Side-chain substitutions in a nanobody against a bacterial four helix bundle protein

The starting design was a 122-residue nanobody, modelled with its CDR1 and CDR3 loops resting against a bacterial four helix bundle protein. All structures and binding effects described here were computed, not measured. Residues are numbered sequentially along each chain, not by an antibody scheme.

Target sequence: MHYRNAVIWQKAMALAEAACRCSIQIPAEERFGVRLQITRASVSIPSNIAEGWSREPRKEKSQFLAIAQGSLSELHTQLLLCERLGWISCAELQPTYGLIDEASRMLTTLRRRFRS

Starting design: ELQLVESGGGLVQAGGSLTVSCAASGFDVKYNWMGWSRQAPGKERELVAGITPSGTIKYADTVKGRFTISRDNAKNTLYLQMNSLKPEDTAMYYCARLYRKLGSPAWKVNYWGQGTQVTVSG

Co-folded model of the target and the binder:
Amino acid sequence: MHYRNAVIWQKAMALAEAACRCSIQIPAEERFGVRLQITRASVSIPSNIAEGWSREPRKEKSQFLAIAQGSLSELHTQLLLCERLGWISCAELQPTYGLIDEASRMLTTLRRRFRS
Amino acid sequence: ELQLVESGGGLVQAGGSLTVSCAASGFDVKYNWMGWSRQAPGKERELVAGITPSGTIKYADTVKGRFTISRDNAKNTLYLQMNSLKPEDTAMYYCARLYRKLGSPAWKVNYWGQGTQVTVSG
Repeated sequence: MHYRNAVIWQKAMALAEAACRCSIQIPAEERFGVRLQITRASVSIPSNIAEGWSREPRKEKSQFLAIAQGSLSELHTQLLLCERLGWISCAELQPTYGLIDEASRMLTTLRRRFRS
Repeated sequence: ELQLVESGGGLVQAGGSLTVSCAASGFDVKYNWMGWSRQAPGKERELVAGITPSGTIKYADTVKGRFTISRDNAKNTLYLQMNSLKPEDTAMYYCARLYRKLGSPAWKVNYWGQGTQVTVSG
């Protein structure tokens, strides 16, 4: 319940929606390839944030946020590949890249706070 | 609304030159893979030239050295300058948005316009 009020979780949900929307432009033959990988990575980010928020030990919170940040890097890489192949233009991806940058900065700060 | 509107086609004598243009709306040419395809009577469409956002350019062997693709990002317009035209270049010329399949060097057409006719008389 508390995680729904967390700004990082709200940003991760917005990011997941944006990335999934962009993925519609990926060629249909990649529906179970790159498109599916993007959808999985997108959903994993807010899911792991929520799981970390639900844990009491700070070490466990940090571990789940690290998983979320790994999924964020995976998503970013997959979207850069889409741009490189001409599937999605850089102009169309700019809002999603902005959400990735914001989420990455917030996750880095939160992870450091929970490690100590 | 995504639109590609070609113009500048016409009749030209062999050895002559012609420029066709493509006005794009609904997206920016500078951020997209763009190109020109052509279809001669009774033939399949073939990609003749393409340009990426980074400026990488690719030509079909049949037009290399004779055709030049370019863009004017301020006008959101794509151009194909055709020199040393041959009767074999007679075709409907289509402006296109392009992409590349994963694991393939080949550039594919995603979307194309209505076309402009180029006729080269011998």

In the binder's CDR3, Tyr99, Arg100 and Leu102 covered a hydrophobic patch formed by target Pro27, Leu85 and Trp87, while binder Lys101 made a salt bridge with target Glu29. In CDR1, Tyr31 lay against target Cys90 and Ala91, and binder Trp33 against target Leu85 and Gly86. This sequence served as the first working design, the best so far, on which each trial was built and against which it was judged.

Trial 1 introduced Y99L/L102I. Binder Tyr99 had rested on target Pro27 and Trp87, and binder Leu102 on target Leu85 and Trp87. The predicted affinity of the variant trailed that of the working design. No reliable pose emerged. Both new side chains were still hydrophobic, which suggested that shape also mattered on this patch.

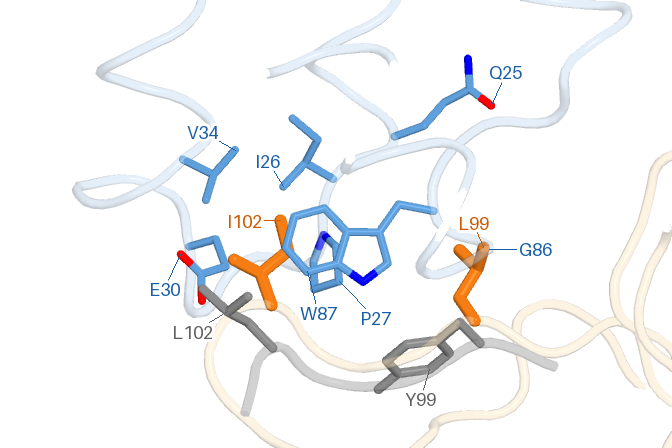
Y99L/L102I laid onto the earlier pose near target Pro27, Val34 and Trp87, with old side chains gray, new ones orange and target residues blue. In every panel, a dashed line is a polar contact in that particular model; the description keeps to bonds found in a majority of the models.

Trial 2 made Y99L alone, removing the ring that lay on target Pro27 and Trp87. When introduced into this binder, Y99L impaired predicted binding. The leucine's contacts could not be assigned. Aromatic rings stack well against proline and tryptophan, and a branched aliphatic side chain was probably a poor replacement for that flat face.

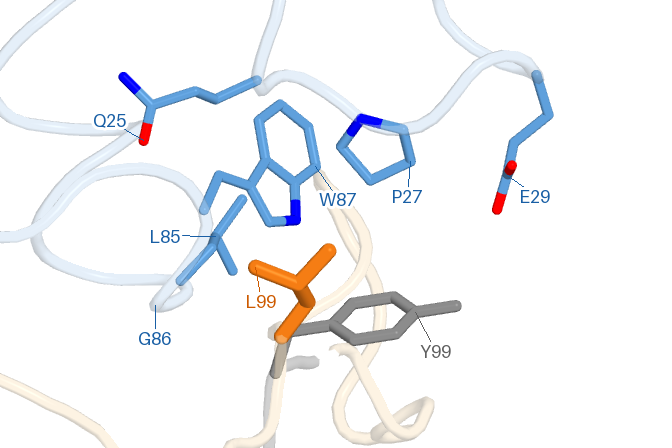
Y99L laid onto the earlier pose, beside target Pro27, Glu29 and Trp87.

Trial 3, Y31N/K101N, replaced the tyrosine touching target Cys90 and Ala91 and the lysine paired with target Glu29. Once these substitutions were introduced, the nanobody became a weaker binder in the predictions. Its placement was uncertain. Losing a positive charge beside a glutamate may have hurt, but the two effects could not be separated.

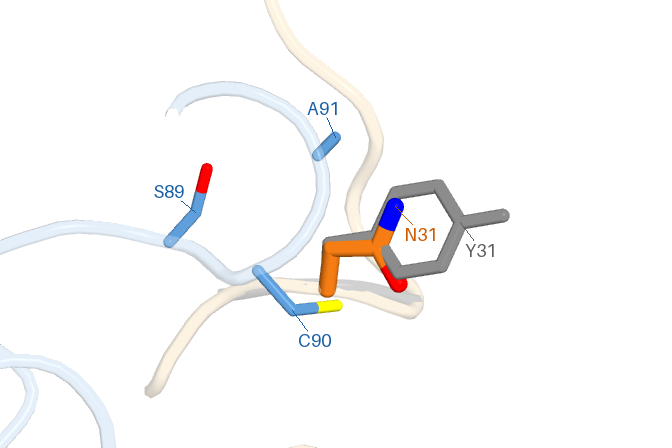
Y31N laid onto the earlier pose, beside target Ser89, Cys90 and Ala91.

Trial 4, Y99K, put a flexible, charged chain where the ring had met target Pro27 and Trp87. This rendered the modelled binder less sticky toward the target. There was no dependable pose to inspect. Since lysine fell short as leucine had, even with target Glu29 nearby, the missing ring was the likely common cause.

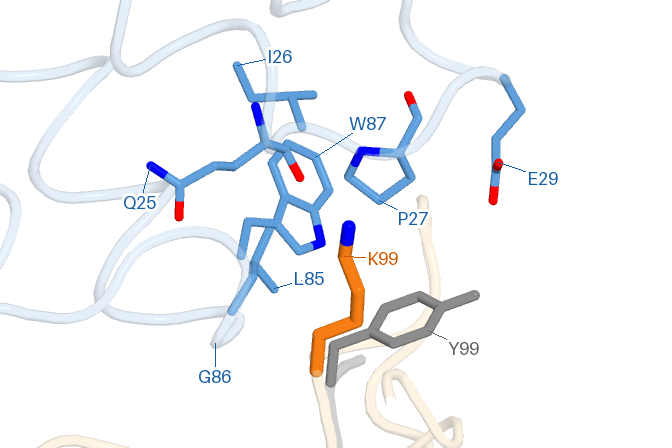
Y99K laid onto the earlier pose, near target Pro27, Glu29 and Trp87.

Trial 5 was Y31L/R100K. Binder Tyr31 had touched target Cys90 and Ala91, while binder Arg100 had leaned on target Leu85 and made backbone hydrogen bonds to it and to target Trp87. With Y31L/R100K, the computed affinity fell. The new contacts were unresolved. Keeping the charge at position 100 was not enough to preserve the result, though either substitution could have been responsible.

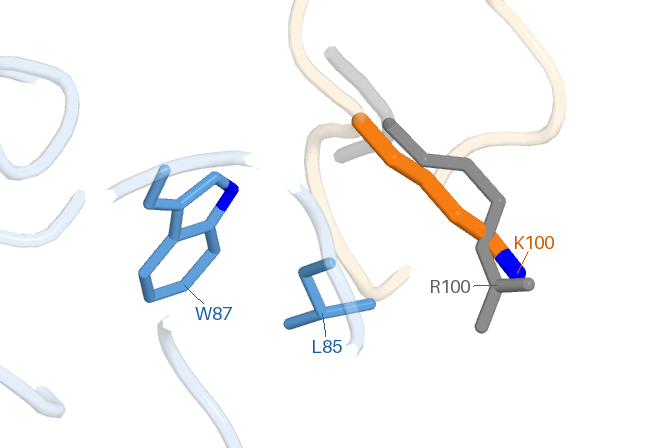
R100K laid onto the earlier pose, with target Leu85 and Trp87.

Trial 6, W33S/L102F, shrank the residue covering target Leu85 and Gly86 and enlarged the one against target Leu85 and Trp87. The affinity expected from this pair was below that of the working design. The complex could not be modelled with confidence. Lost cover at position 33 and crowding at position 102 were both plausible causes.

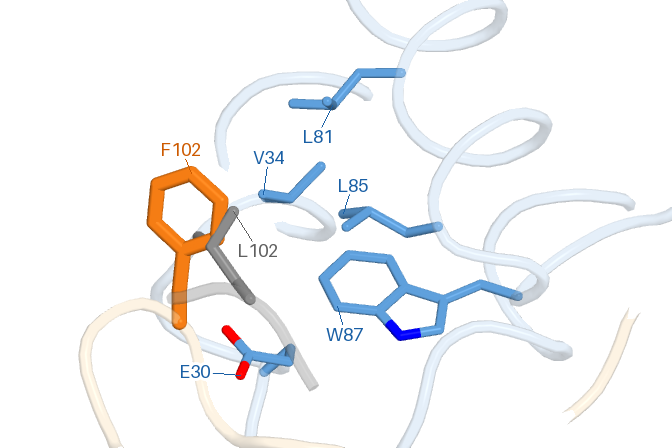
L102F among target Val34, Leu81, Leu85 and Trp87.

Trial 7 made N32S/W33V in CDR1, where Asn32 had only grazed target Ser89 and the tryptophan had covered target Leu85 and Gly86. In this binder, the pair was predicted to impair binding. No clear pose was obtained. Glycine leaves its backbone open to a broad ring, so valine may have covered too little, although that change was not isolated.

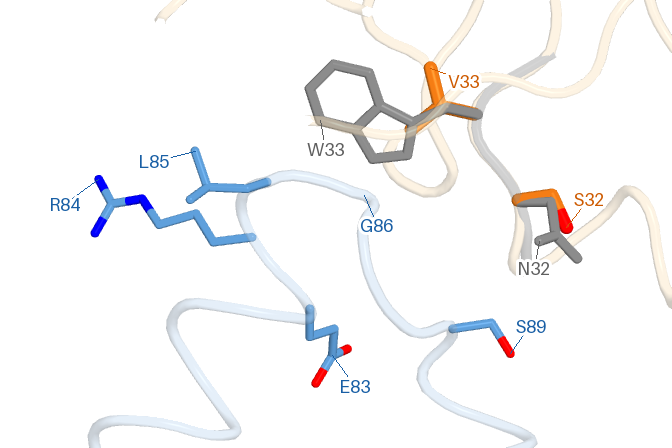
N32S/W33V laid onto the earlier pose, near target Leu85, Gly86 and Ser89.

Trial 8, Y31D, exchanged the ring on target Cys90 and Ala91 for a short acidic side chain. Once Y31D was in place, the nanobody was predicted to be a tighter binder, and it became the working design. Binder Asp31 kept only the contact with target Ala91. Elsewhere, binder Tyr99 gained a hydrogen bond to target Glu29, and binder Lys101 lost its salt bridge. The binder may have settled differently, but these contacts did not clearly explain the gain.

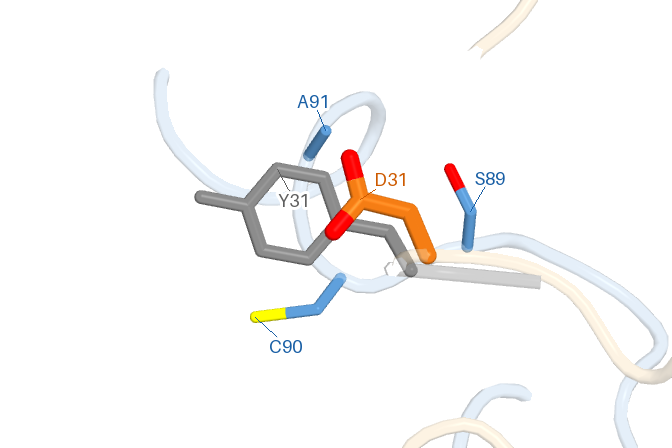
Y31D beside target Ser89, Cys90 and Ala91.

Trial 9, W33L/R100L, changed the tryptophan over target Leu85 and Gly86 and the arginine whose backbone bonded to target Leu85 and Trp87. The pair rendered the binder far less sticky in the predictions. It gave no trustworthy pose. Leucine can make the same backbone bonds as arginine, so the loss probably involved side-chain packing or loop shape at one or both positions.

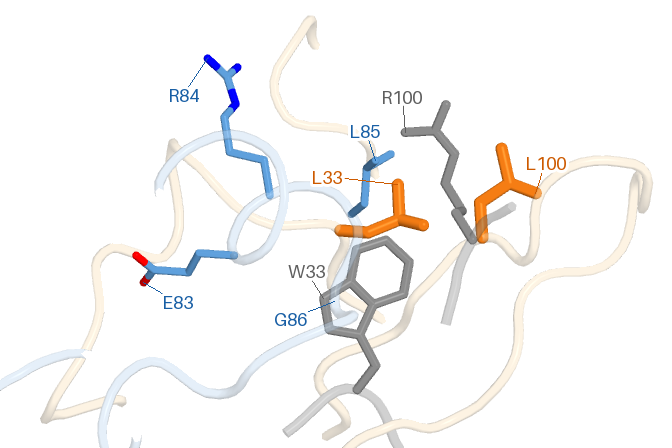
W33L/R100L near target Arg84, Leu85 and Gly86.

Trial 10 was Y99V/L102F. Binder Tyr99 had lain on target Pro27 and Trp87 and bonded to target Glu29, while binder Leu102 had met target Leu85 and Trp87. With these substitutions, predicted affinity fell steeply. The geometry was left undetermined, but valine offered neither a ring nor a hydroxyl, and phenylalanine may have been too bulky.

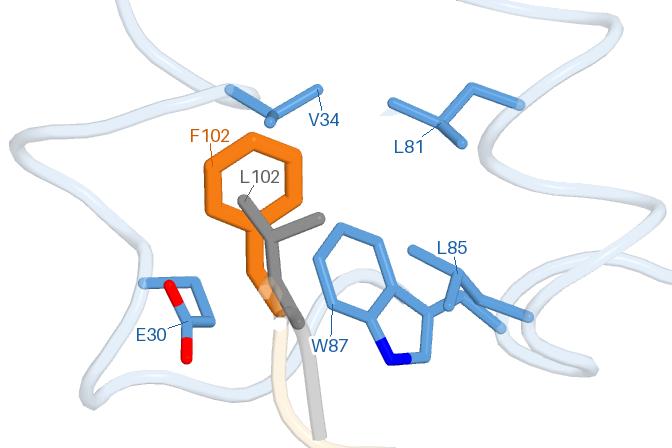
L102F with target Glu30, Val34, Leu81, Leu85 and Trp87.

Trial 11 made L102I alone, at the leucine against target Leu85 and Trp87. The computed affinity trailed that of the working design by a wide margin. No reliable contacts could be read. Isoleucine matches leucine in size but branches closer to the backbone, so this site appeared to select for shape as well as hydrophobicity.

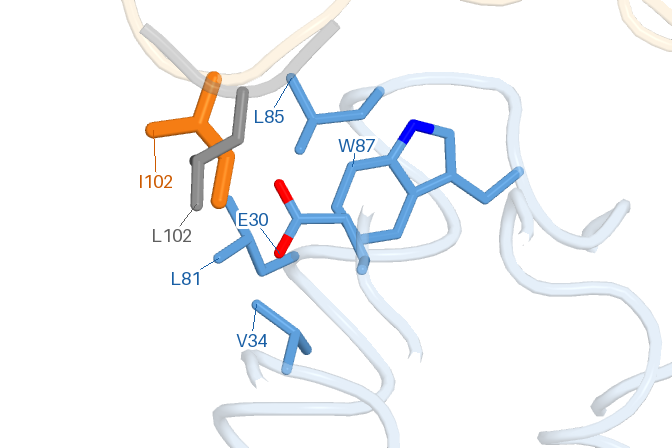
L102I among target Val34, Leu81, Leu85 and Trp87.

Trial 12, D31Y/R100L, replaced the aspartate touching target Ala91 and the arginine held against target Leu85 and Trp87. When introduced together, they severely impaired predicted binding. The pose was uncertain. Both variants carrying R100L had now dropped sharply, which cast suspicion on it without isolating it.

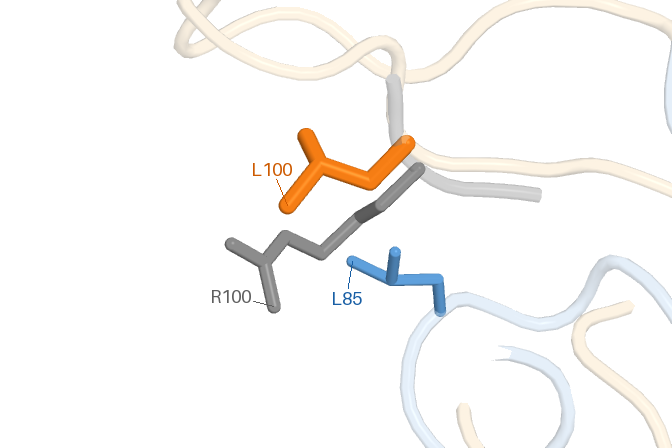
R100L beside target Leu85.

Trial 13, D31Y/N32H, again replaced the aspartate on target Ala91, this time along with the asparagine that brushed target Ser89. Once both were introduced, the modelled nanobody was neither appreciably tighter nor weaker, and the working design stayed as it was. Binder Tyr31 regained target Cys90 alongside Ala91, and binder His32 scarcely reached target Ser89. Either histidine offset the return of tyrosine, or the advantage of aspartate depended on its neighbours.

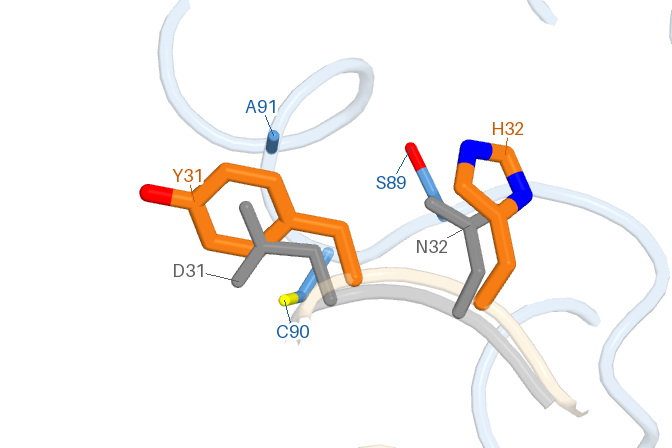
D31Y/N32H near target Ser89, Cys90 and Ala91.

Trial 14, K101R/P105G, altered two CDR3 residues that had no persistent target contact in the working design. The pair rendered the binder stickier in the predictions and was carried forward. Binder Arg101 formed salt bridges with target Glu29 and Glu30 and lay against the latter, which also gained a backbone hydrogen bond from binder Leu102. Binder Gly105 made no lasting contact. Arginine's broad guanidinium group probably suited the adjacent acids, while glycine may have let the loop adjust, so neither could take sole credit.

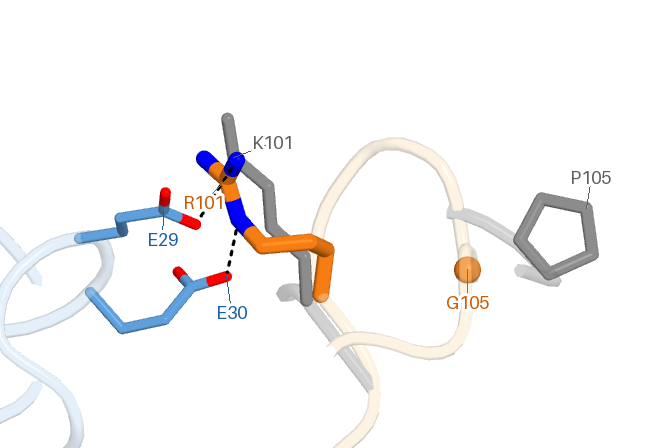
K101R/P105G with target Glu29 and Glu30.

Trial 15, R101K/L102Y, changed the arginine bridging target Glu29 and Glu30 and the leucine now nestled against target Leu81, Leu85 and Trp87. With this pair, the expected affinity fell sharply. No convincing pose was found. Lysine may have spanned the acids less well, and tyrosine would have brought bulk and a polar hydroxyl to a hydrophobic site.

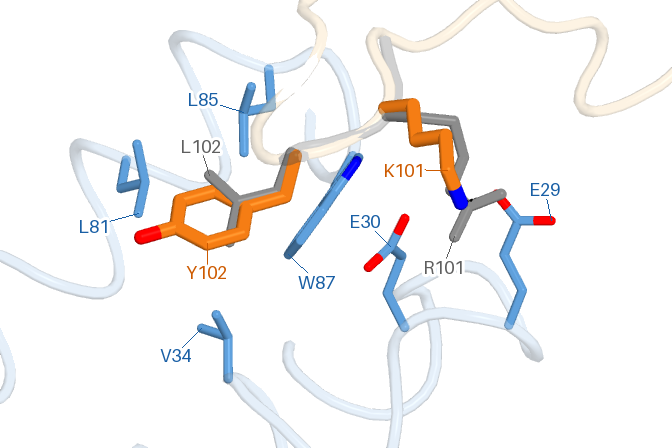
R101K/L102Y near target Glu29, Glu30, Leu81, Leu85 and Trp87.

Trial 16 made L102Y alone, replacing the same leucine on target Leu81, Leu85 and Trp87. The predicted affinity lagged far behind that of the working design. The tyrosine could not be placed reliably, but it sufficed for a large loss even with binder Arg101 present. Together with L102I, this suggested a snug site fitted to leucine.

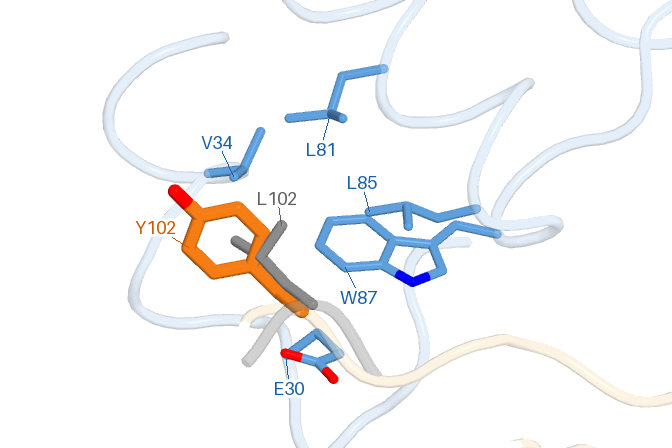
L102Y among target Val34, Leu81, Leu85 and Trp87.

Trial 17 was D31K/R100A. Binder Asp31 by now only skimmed target Ser89 and Ala91, whereas binder Arg100 retained its packing on target Leu85 and its backbone bonds. Introduced into this binder, the pair greatly impaired computed binding. The resulting interface was unclear. Alanine would have removed most of the side chain lying on target Leu85, though the charge reversal at binder position 31 could also have contributed.

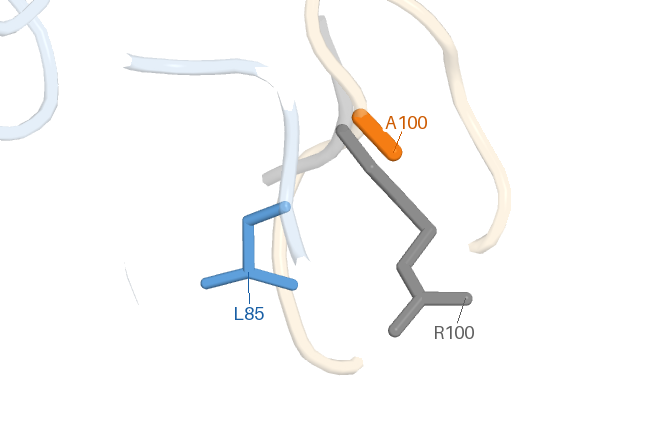
R100A laid onto the earlier pose, beside target Leu85.

Trial 18, N32L/K108R, replaced an asparagine in marginal contact with target Ser89 and a lysine that hardly reached target Glu29. Once these were introduced, the nanobody became a tighter binder in the predictions, and both were kept. Binder Arg108 made a salt bridge with target Glu29, while binder Leu32 still only grazed target Ser89. Binder Tyr99 and Arg101 also closed against target Glu29, and binder Arg97 gained a salt bridge with target Glu92. Better pairing with the target's acids was a likely reason, although neither substitution was tried alone.

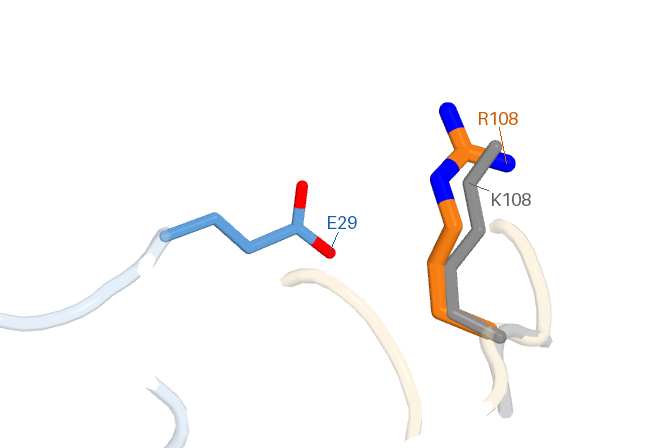
K108R beside target Glu29.

The best design overall carried Y31D/N32L/K101R/P105G/K108R and was predicted to bind far better than the start, with moderate confidence in its modelled interface.

Final design: ELQLVESGGGLVQAGGSLTVSCAASGFDVKDLWMGWSRQAPGKERELVAGITPSGTIKYADTVKGRFTISRDNAKNTLYLQMNSLKPEDTAMYYCARLYRRLGSGAWRVNYWGQGTQVTVSG

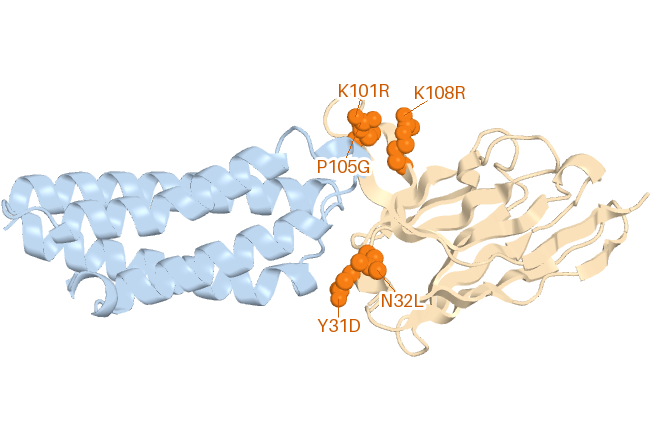
The whole final complex, with the target pale blue, the binder pale orange and the side chains that differ from the start as orange spheres.

Against this target, the predictions favored a close fit to the hydrophobic patch of Pro27, Leu81, Leu85 and Trp87. On the binder, that meant tyrosine at 99, with a ring for packing and a hydroxyl for hydrogen bonding, and leucine at 102. Single substitutions supported both preferences. The predictions also favored retaining binder Trp33 and Arg100 over target Leu85, along with the backbone hydrogen bonds from position 100, though these residues were only ever changed together with others.

Around that patch, the favored binder offered positive charge, with arginines at 101 and 108 facing the target's Glu29 and Glu30 pair and the one at 97 meeting target Glu92. Binder Asp31, Leu32 and Gly105 belonged to the best design but made little or no direct contact, so their roles were less certain. The predictions argued against removing the ring at binder position 99 or placing a beta-branched or aromatic side chain at 102 and, more tentatively, against shrinking the side chains at 33 and 100.